Client: The target is an ABC transporter domain-containing protein. What is the site like?

Consultant: It is a mostly helical, largely hydrophobic surface with a few charged residues.

Client: Here is the target: MLDASGLRYGVAGQPAVLDDVSLTLDAGEWLGLDGVSGAGKSTLGHLLAGHLTPQAGTVTVDGAPLPRRGLRPVQWLPQSPELAVNPRWRVKQILEEAWTPPDALRDAFGIEPAWMNRFPQALSGGELQRVCVLRALAPGVRYLVADEISSMLDPLTQLALWQGLRRVADERQLGVLVISHDAALLNRLCSRRLTLSDGRLRPPKRYGAPPATAPGQSPASR

And the starting 63-residue minibinder: MTPLEKLKEAHEFFGSYEAFKEFARQNGLTEDDFEGLKSVELPEEEIVEKFYQKFLKEKAANQ

A model of the two together, with the target as the first chain:
Amino acid sequence: MLDASGLRYGVAGQPAVLDDVSLTLDAGEWLGLDGVSGAGKSTLGHLLAGHLTPQAGTVTVDGAPLPRRGLRPVQWLPQSPELAVNPRWRVKQILEEAWTPPDALRDAFGIEPAWMNRFPQALSGGELQRVCVLRALAPGVRYLVADEISSMLDPLTQLALWQGLRRVADERQLGVLVISHDAALLNRLCSRRLTLSDGRLRPPKRYGAPPATAPGQSPASR
Amino acid sequence: MTPLEKLKEAHEFFGSYEAFKEFARQNGLTEDDFEGLKSVELPEEEIVEKFYQKFLKEKAANQ
Repeated sequence: MLDASGLRYGVAGQPAVLDDVSLTLDAGEWLGLDGVSGAGKSTLGHLLAGHLTPQAGTVTVDGAPLPRRGLRPVQWLPQSPELAVNPRWRVKQILEEAWTPPDALRDAFGIEPAWMNRFPQALSGGELQRVCVLRALAPGVRYLVADEISSMLDPLTQLALWQGLRRVADERQLGVLVISHDAALLNRLCSRRLTLSDGRLRPPKRYGAPPATAPGQSPASR
Repeated sequence: MTPLEKLKEAHEFFGSYEAFKEFARQNGLTEDDFEGLKSVELPEEEIVEKFYQKFLKEKAANQ
């Protein structure tokens, strides 16, 4: 279980961005997070991923504190993949930064061998986003924070991204926090939703809608 | 093939979502289906299959 308890974060001399924020995310659970722009959703995502240190409270995975070095069990996926990569690296270097994704996963995410020697600016935003998502799926990753990762994608590319991620998350029992302003997307992907407002979370709300890949659906032919 | 794989094949063939959408509108997908795609919801499998058969004819005619 990913457990955030009593989180506070802000800049000295200014109102806190987050003030007494608590949440849990179970293995295999999909949790939605909405709220107005500037409500602190990305700050919360970075705290959960260990990119920021809270001024009060704790973040734990199965009761253990987040590691300070090495592979982080909580991975943050950025909205703008162009800003999350070294633009001087070839796509192969970006994709393989943390691990060497197996061919089966590359195929599942539509990663083409022809991209490997290109630079990131030669890919569409959707293509680069799929590279960044697959980069983040190293063995030992247990939770994902998907911070508006499909907001700039056409509907079919968005659907393919989320279905691919759903399949890997189901196989590995990953917990996924989906940050989005799109209520229809959250209702479709997530079993419950939290709202961040004025640096605080509202009580959890459950959605009964099944995931896009309903149980009992067979994989595509092999 | 899955319904998504069929839609993605057609999308790739037309080269853009807007070109895909225009062909799909003429070949059995409704505005409700397109709204569904925006919220990660696939059209009914039967609708996608009928669309895909028409797409295969279009693909063959352009080869």

Consultant: Every structure and binding effect here is predicted by assessing modelled interfaces, and none is measured. Residues numbered above 100 are the target's; the others we discuss are the binder's.

Client: What do K8M and E12K, in helix 1, do?

Consultant: They come out far ahead in the prediction. K8 only grazed the target, whereas M8 rests against L156 and A160. E12 had no steady partner, but K12 forms a salt bridge with E112. Elsewhere, H11 gains a hydrogen bond to D154, while L37 loses L156 and V40 loses L185. Both changes suit their surroundings, so neither gets sole credit. This candidate becomes the parent sequence, the running best on which changes are made.

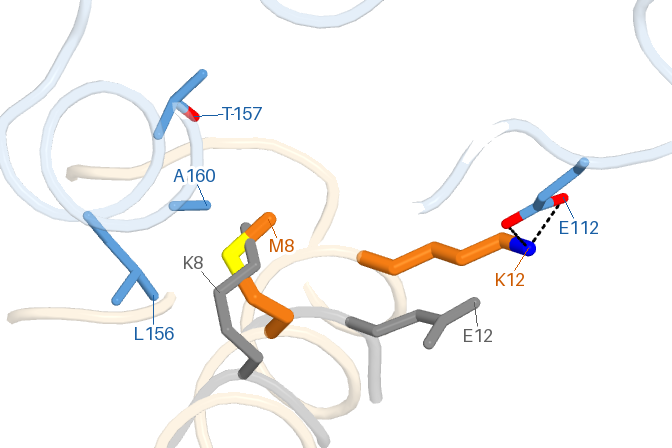
K8M and E12K beside E112, L156, T157 and A160, with old side chains gray, new ones orange and target residues blue. Each close-up shows one of several predicted models, with close polar atoms joined by dashes; the text counts only contacts that most of the models share.

Client: And L4E in helix 1 with Y17P in helix 2?

Consultant: The pair is expected to hurt badly. L4 lay against L159, A160 and Q163, and Y17 against D154, P155 and L156; now no reliable binding arrangement emerges. Burying a charge and putting proline in a helix could each be responsible.

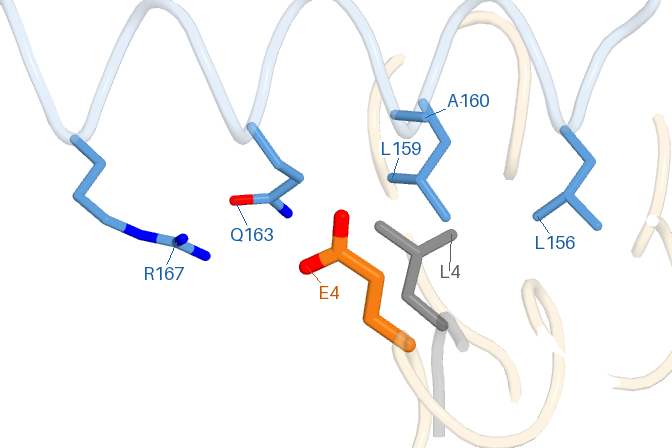
L4E near target residues L159, A160 and Q163.

Client: What about Y17I with the loop change E41Q?

Consultant: That falls far behind in the prediction, with no trustworthy placement. Isoleucine lacks the ring that covered D154 through L156, and glutamine cannot keep E41's salt bridge to R188. Either loss may matter.

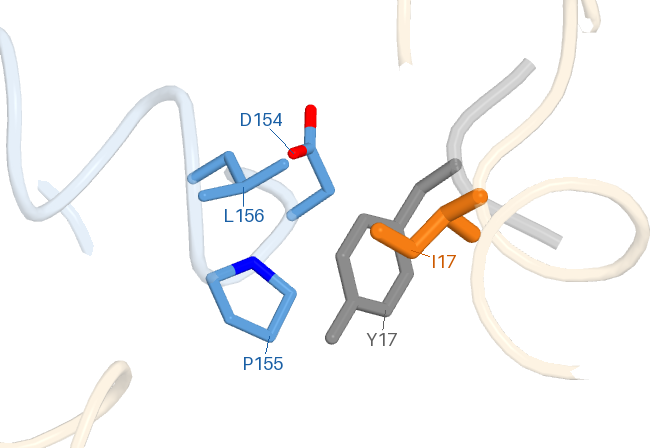
Y17I beside target residues D154, P155 and L156.

Client: Suppose L4E comes with Y17E?

Consultant: This is predicted to be very harmful. The binder's position becomes uncertain, plausibly because two side chains that covered hydrophobic surface now carry charges that prefer water.

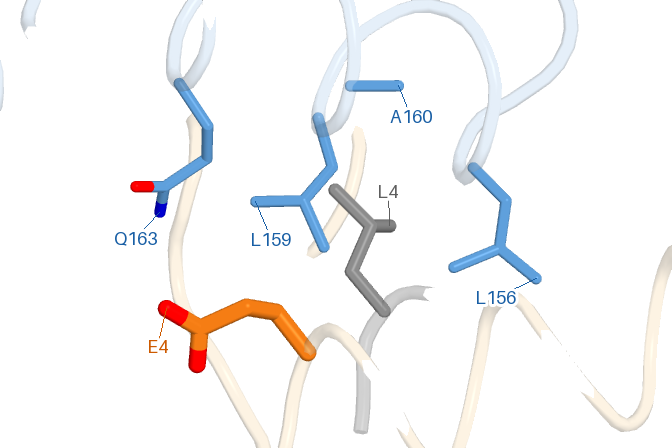
L4E with target residues L156, L159, A160 and Q163.

Client: How about H11R in helix 1 and F20E in helix 2?

Consultant: They come out far behind in the prediction. Both original residues touched L156, and H11 hydrogen-bonded to D154. The candidate has no dependable fit; arginine may be too long, or glutamate too polar beside L156.

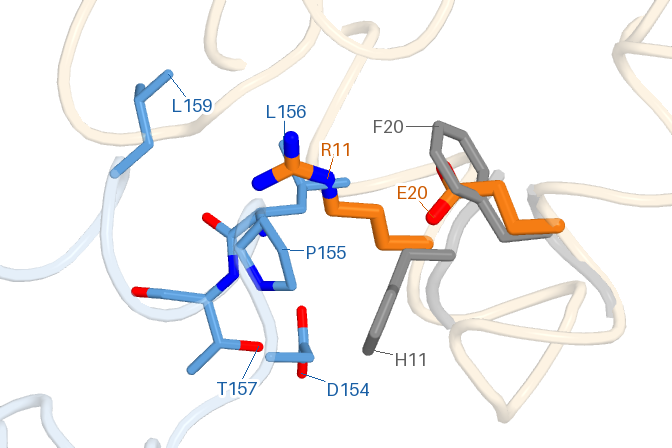
H11R and F20E laid onto the parent sequence's pose, near D154 and L156.

Client: And F20Y with E41M?

Consultant: Expect them to hurt greatly. Tyrosine adds a hydroxyl to the ring that met L156, and methionine removes the charge that paired with R188. With no credible complex to inspect, the cause stays open.

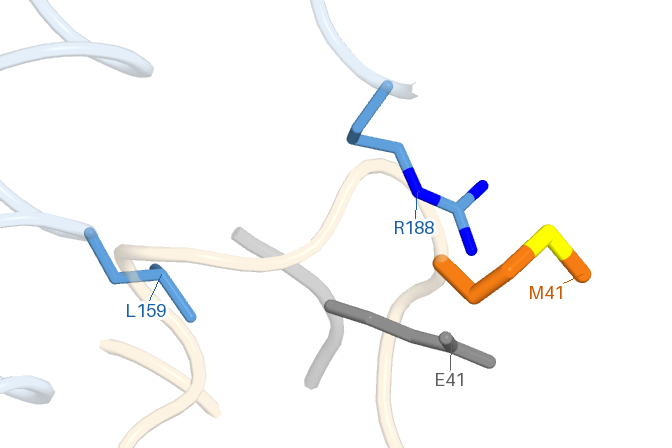
E41M overlaid on the parent sequence's pose, near L159 and R188.

Client: What does L37F do in helix 3?

Consultant: It is predicted to be helpful and is carried forward. Leucine leaned on P155, while phenylalanine reaches P155, L156 and L159. The broader ring probably covers this hydrophobic patch better, although V40 loses contact with L189.

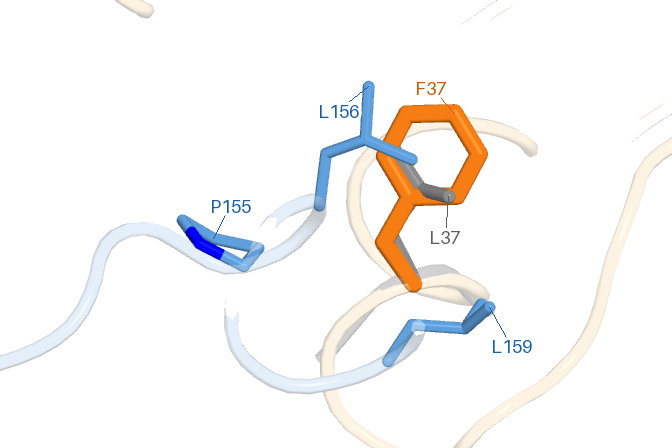
L37F beside target residues P155, L156 and L159.

Client: What about E41Q alone?

Consultant: It lands far behind in the prediction. In the current parent sequence, E41 only brushes L159 and R188; Q41 settles against R188 and the binder shifts. Losing a negative charge near arginine may matter, but the contacts do not explain so large a drop.

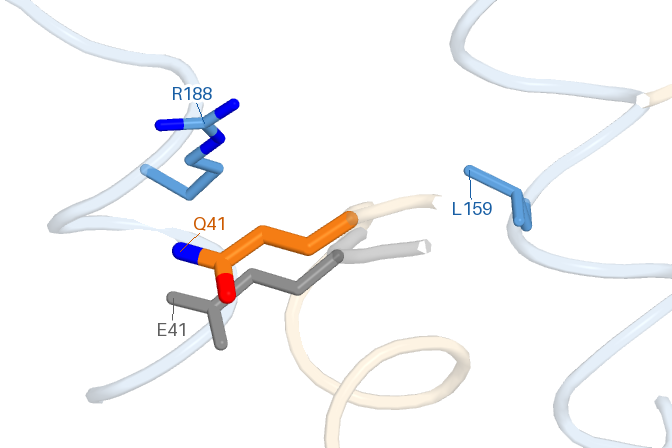
E41Q near target residues L159 and R188.

Client: And F37L with the loop change E44D?

Consultant: This candidate comes out behind in the prediction. Leucine merely skims the patch that phenylalanine covered, and position 44 has no steady contact either way. Given the L37F result, losing the ring is the likelier cause.

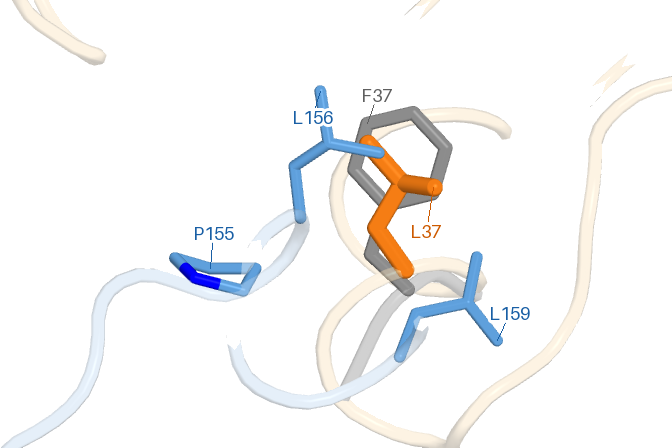
F37L with target residues P155, L156 and L159.

Client: What if E44D accompanies Y17E?

Consultant: That is expected to hurt severely. E17 gives up tyrosine's contacts with P155 and L156 and sits close to D154, where the like charges probably repel. H11 also stops nestling against D154, though E41 gains contact with R188. D44 still has no steady partner.

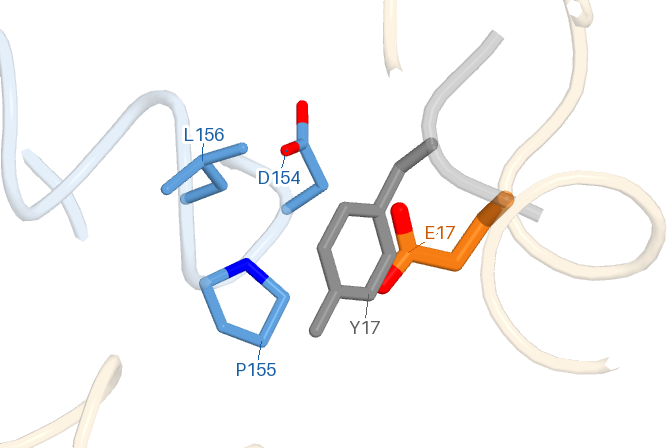
Y17E near target residues D154, P155 and L156.

Client: How do F20L and the loop change V40L fare?

Consultant: They come out ahead in the prediction, and both join the parent sequence. V40 touched L159, W162 and R188. L40 keeps these and adds Q158, L185 and L189, though the backbone hydrogen bond to R188 disappears. L20 only grazes L156, where F20 sat firmly. Fuller hydrophobic packing at 40 plausibly outweighs those losses, but neither change is tested alone.

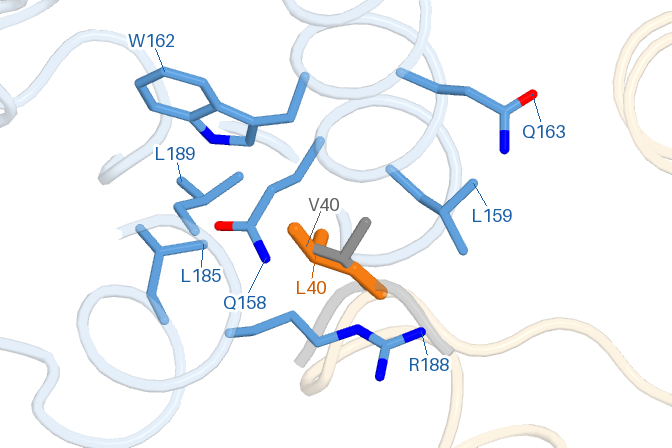
V40L among target residues Q158, L159, W162, L185, R188 and L189.

Client: What about F37M?

Consultant: It is predicted to be very harmful. F37 rested on P155 and L156, but methionine holds no steady contact, and the binder moves. A flexible chain seems a poor substitute for a flat ring here.

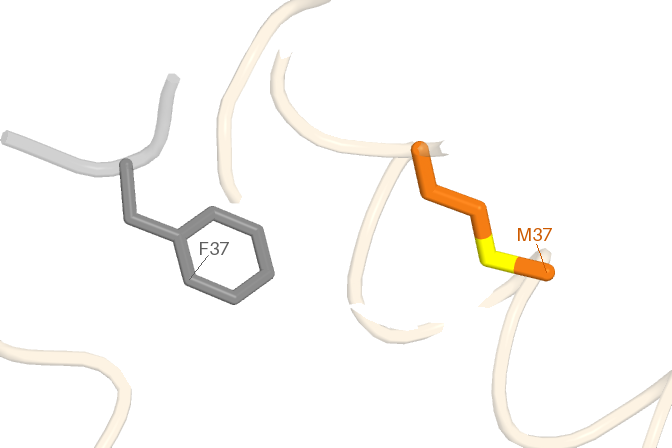
F37M with the old binder laid onto the new pose, and no target residue near enough to draw.

Client: And Y17E with E41F?

Consultant: Together they trail far behind in the prediction, without a convincing docked arrangement. Tyrosine's cover over D154, P155 and L156 again gives way to a charge, while the acid near R188 is removed. Both could contribute.

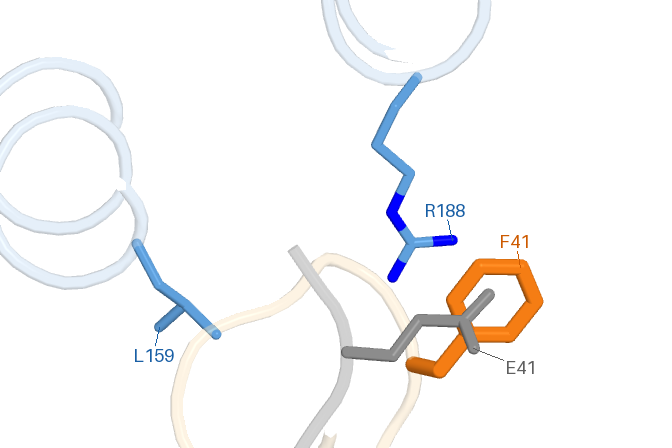
E41F placed on the parent sequence's pose, near L159 and R188.

Client: What happens with F37I?

Consultant: It is expected to hurt a great deal, and the binder cannot be placed reliably. Isoleucine branches near the backbone and probably cannot span P155 and L156 as the ring did. Hydrophobicity alone appears insufficient.

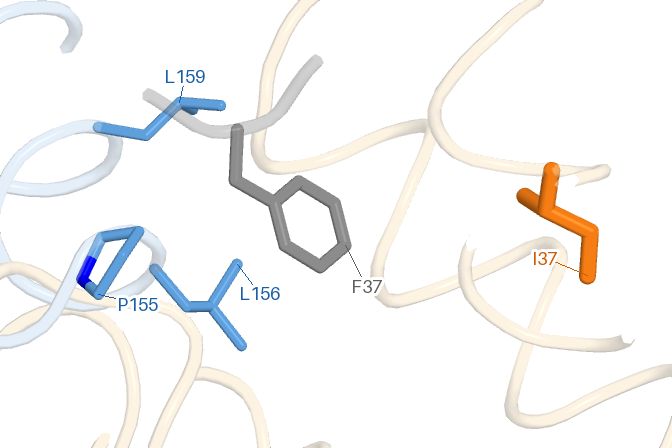
F37I laid onto the parent sequence's pose, beside P155, L156 and L159.

Client: How about M8V with the loop change L42M?

Consultant: The prediction puts them far behind. M8 touched L156 and A160, and L42 touched L159; the new contacts are too uncertain to describe. Valine is shorter and less suited to helices, and methionine is more flexible than leucine, so either might loosen the fit.

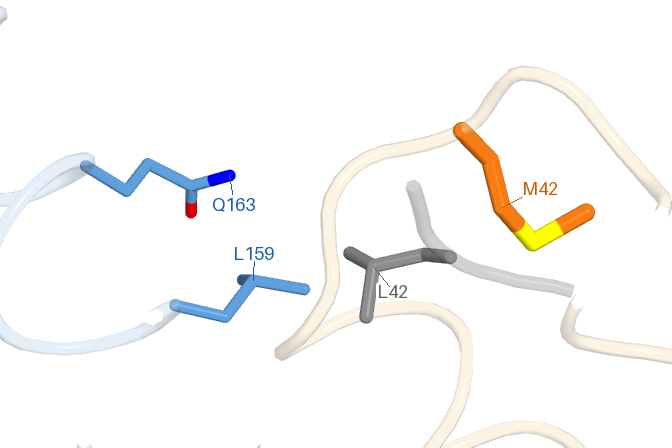
L42M overlaid on the parent sequence's pose, near L159 and Q163.

Client: And L40H?

Consultant: That is predicted to be strongly harmful. Histidine hydrogen-bonds to D182 and touches A184, L185 and R188, but abandons Q158, L159, W162 and L189. The polar bond apparently cannot repay the lost hydrophobic packing.

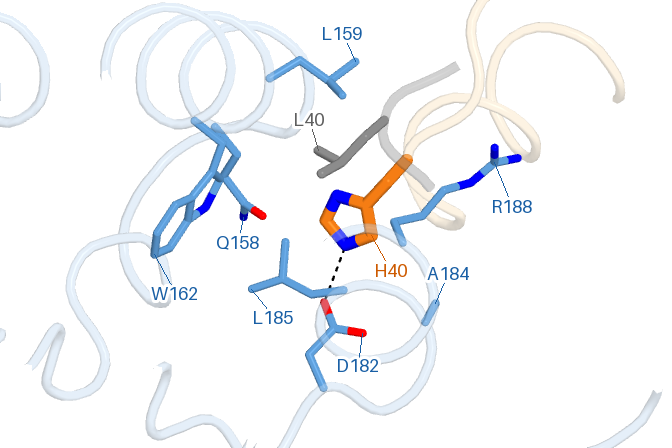
L40H among target residues L159, W162, D182, A184, L185 and R188.

Client: What do L4H and H11Q do?

Consultant: They come out far behind in the prediction. Q11 preserves the bond to D154 and the contact with L156. H4 keeps L159 and A160 and bonds to L156's backbone, but loses Q163. M8 also loses A160, although E41 regains its salt bridge to R188. Polarity at position 4 is a reasonable suspect, but H11Q cannot be cleared.

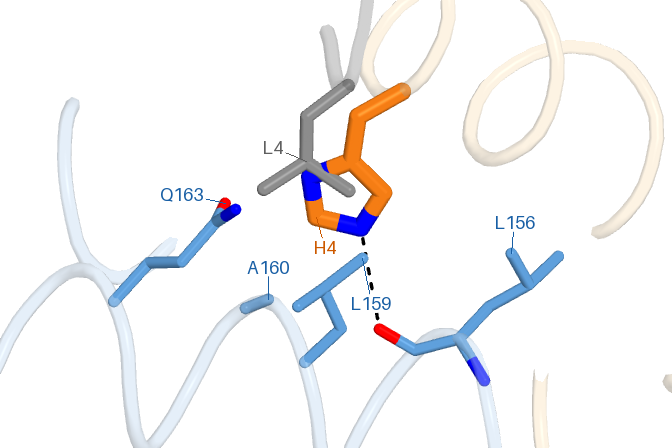
L4H beside target residues L156, L159, A160 and Q163.

Client: Which candidate is best overall?

Consultant: The one carrying K8M, E12K, F20L, L37F and V40L, far ahead of the start in the prediction and with a confidently modelled interface: MTPLEKLMEAHKFFGSYEALKEFARQNGLTEDDFEGFKSLELPEEEIVEKFYQKFLKEKAANQ

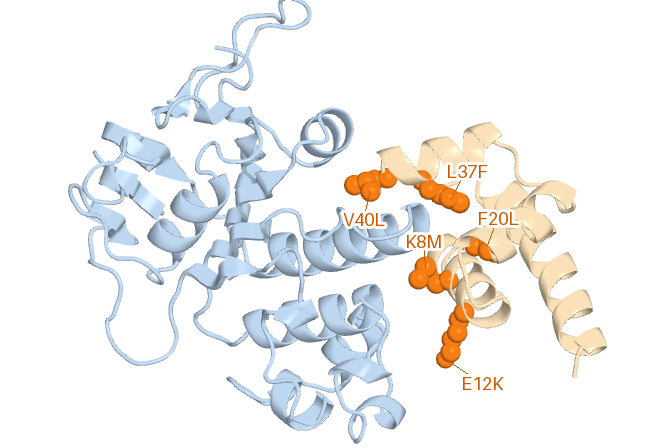
The whole final complex, with the target pale blue, the binder pale orange and side chains that differ from the start as orange spheres.

Client: So what does this target want from a binder?

Consultant: The predictions favor hydrophobic cover over the target's P155, L156, L159 and A160, supplied by the binder's L4, L7, M8 and L42 and the aromatic rings of Y17 and F37. They also favor leucine at 40, reaching toward W162, L185 and L189. Around that core, the preferred polar residues are H11 bonding to D154, K12 pairing with E112, and glutamate at 41.

Single changes argue against aliphatic or sulfur-containing replacements for F37, histidine at 40 and glutamine at 41. Paired changes suggest, less directly, avoiding polar residues at 4 and replacements for Y17, including an acid beside the target's D154.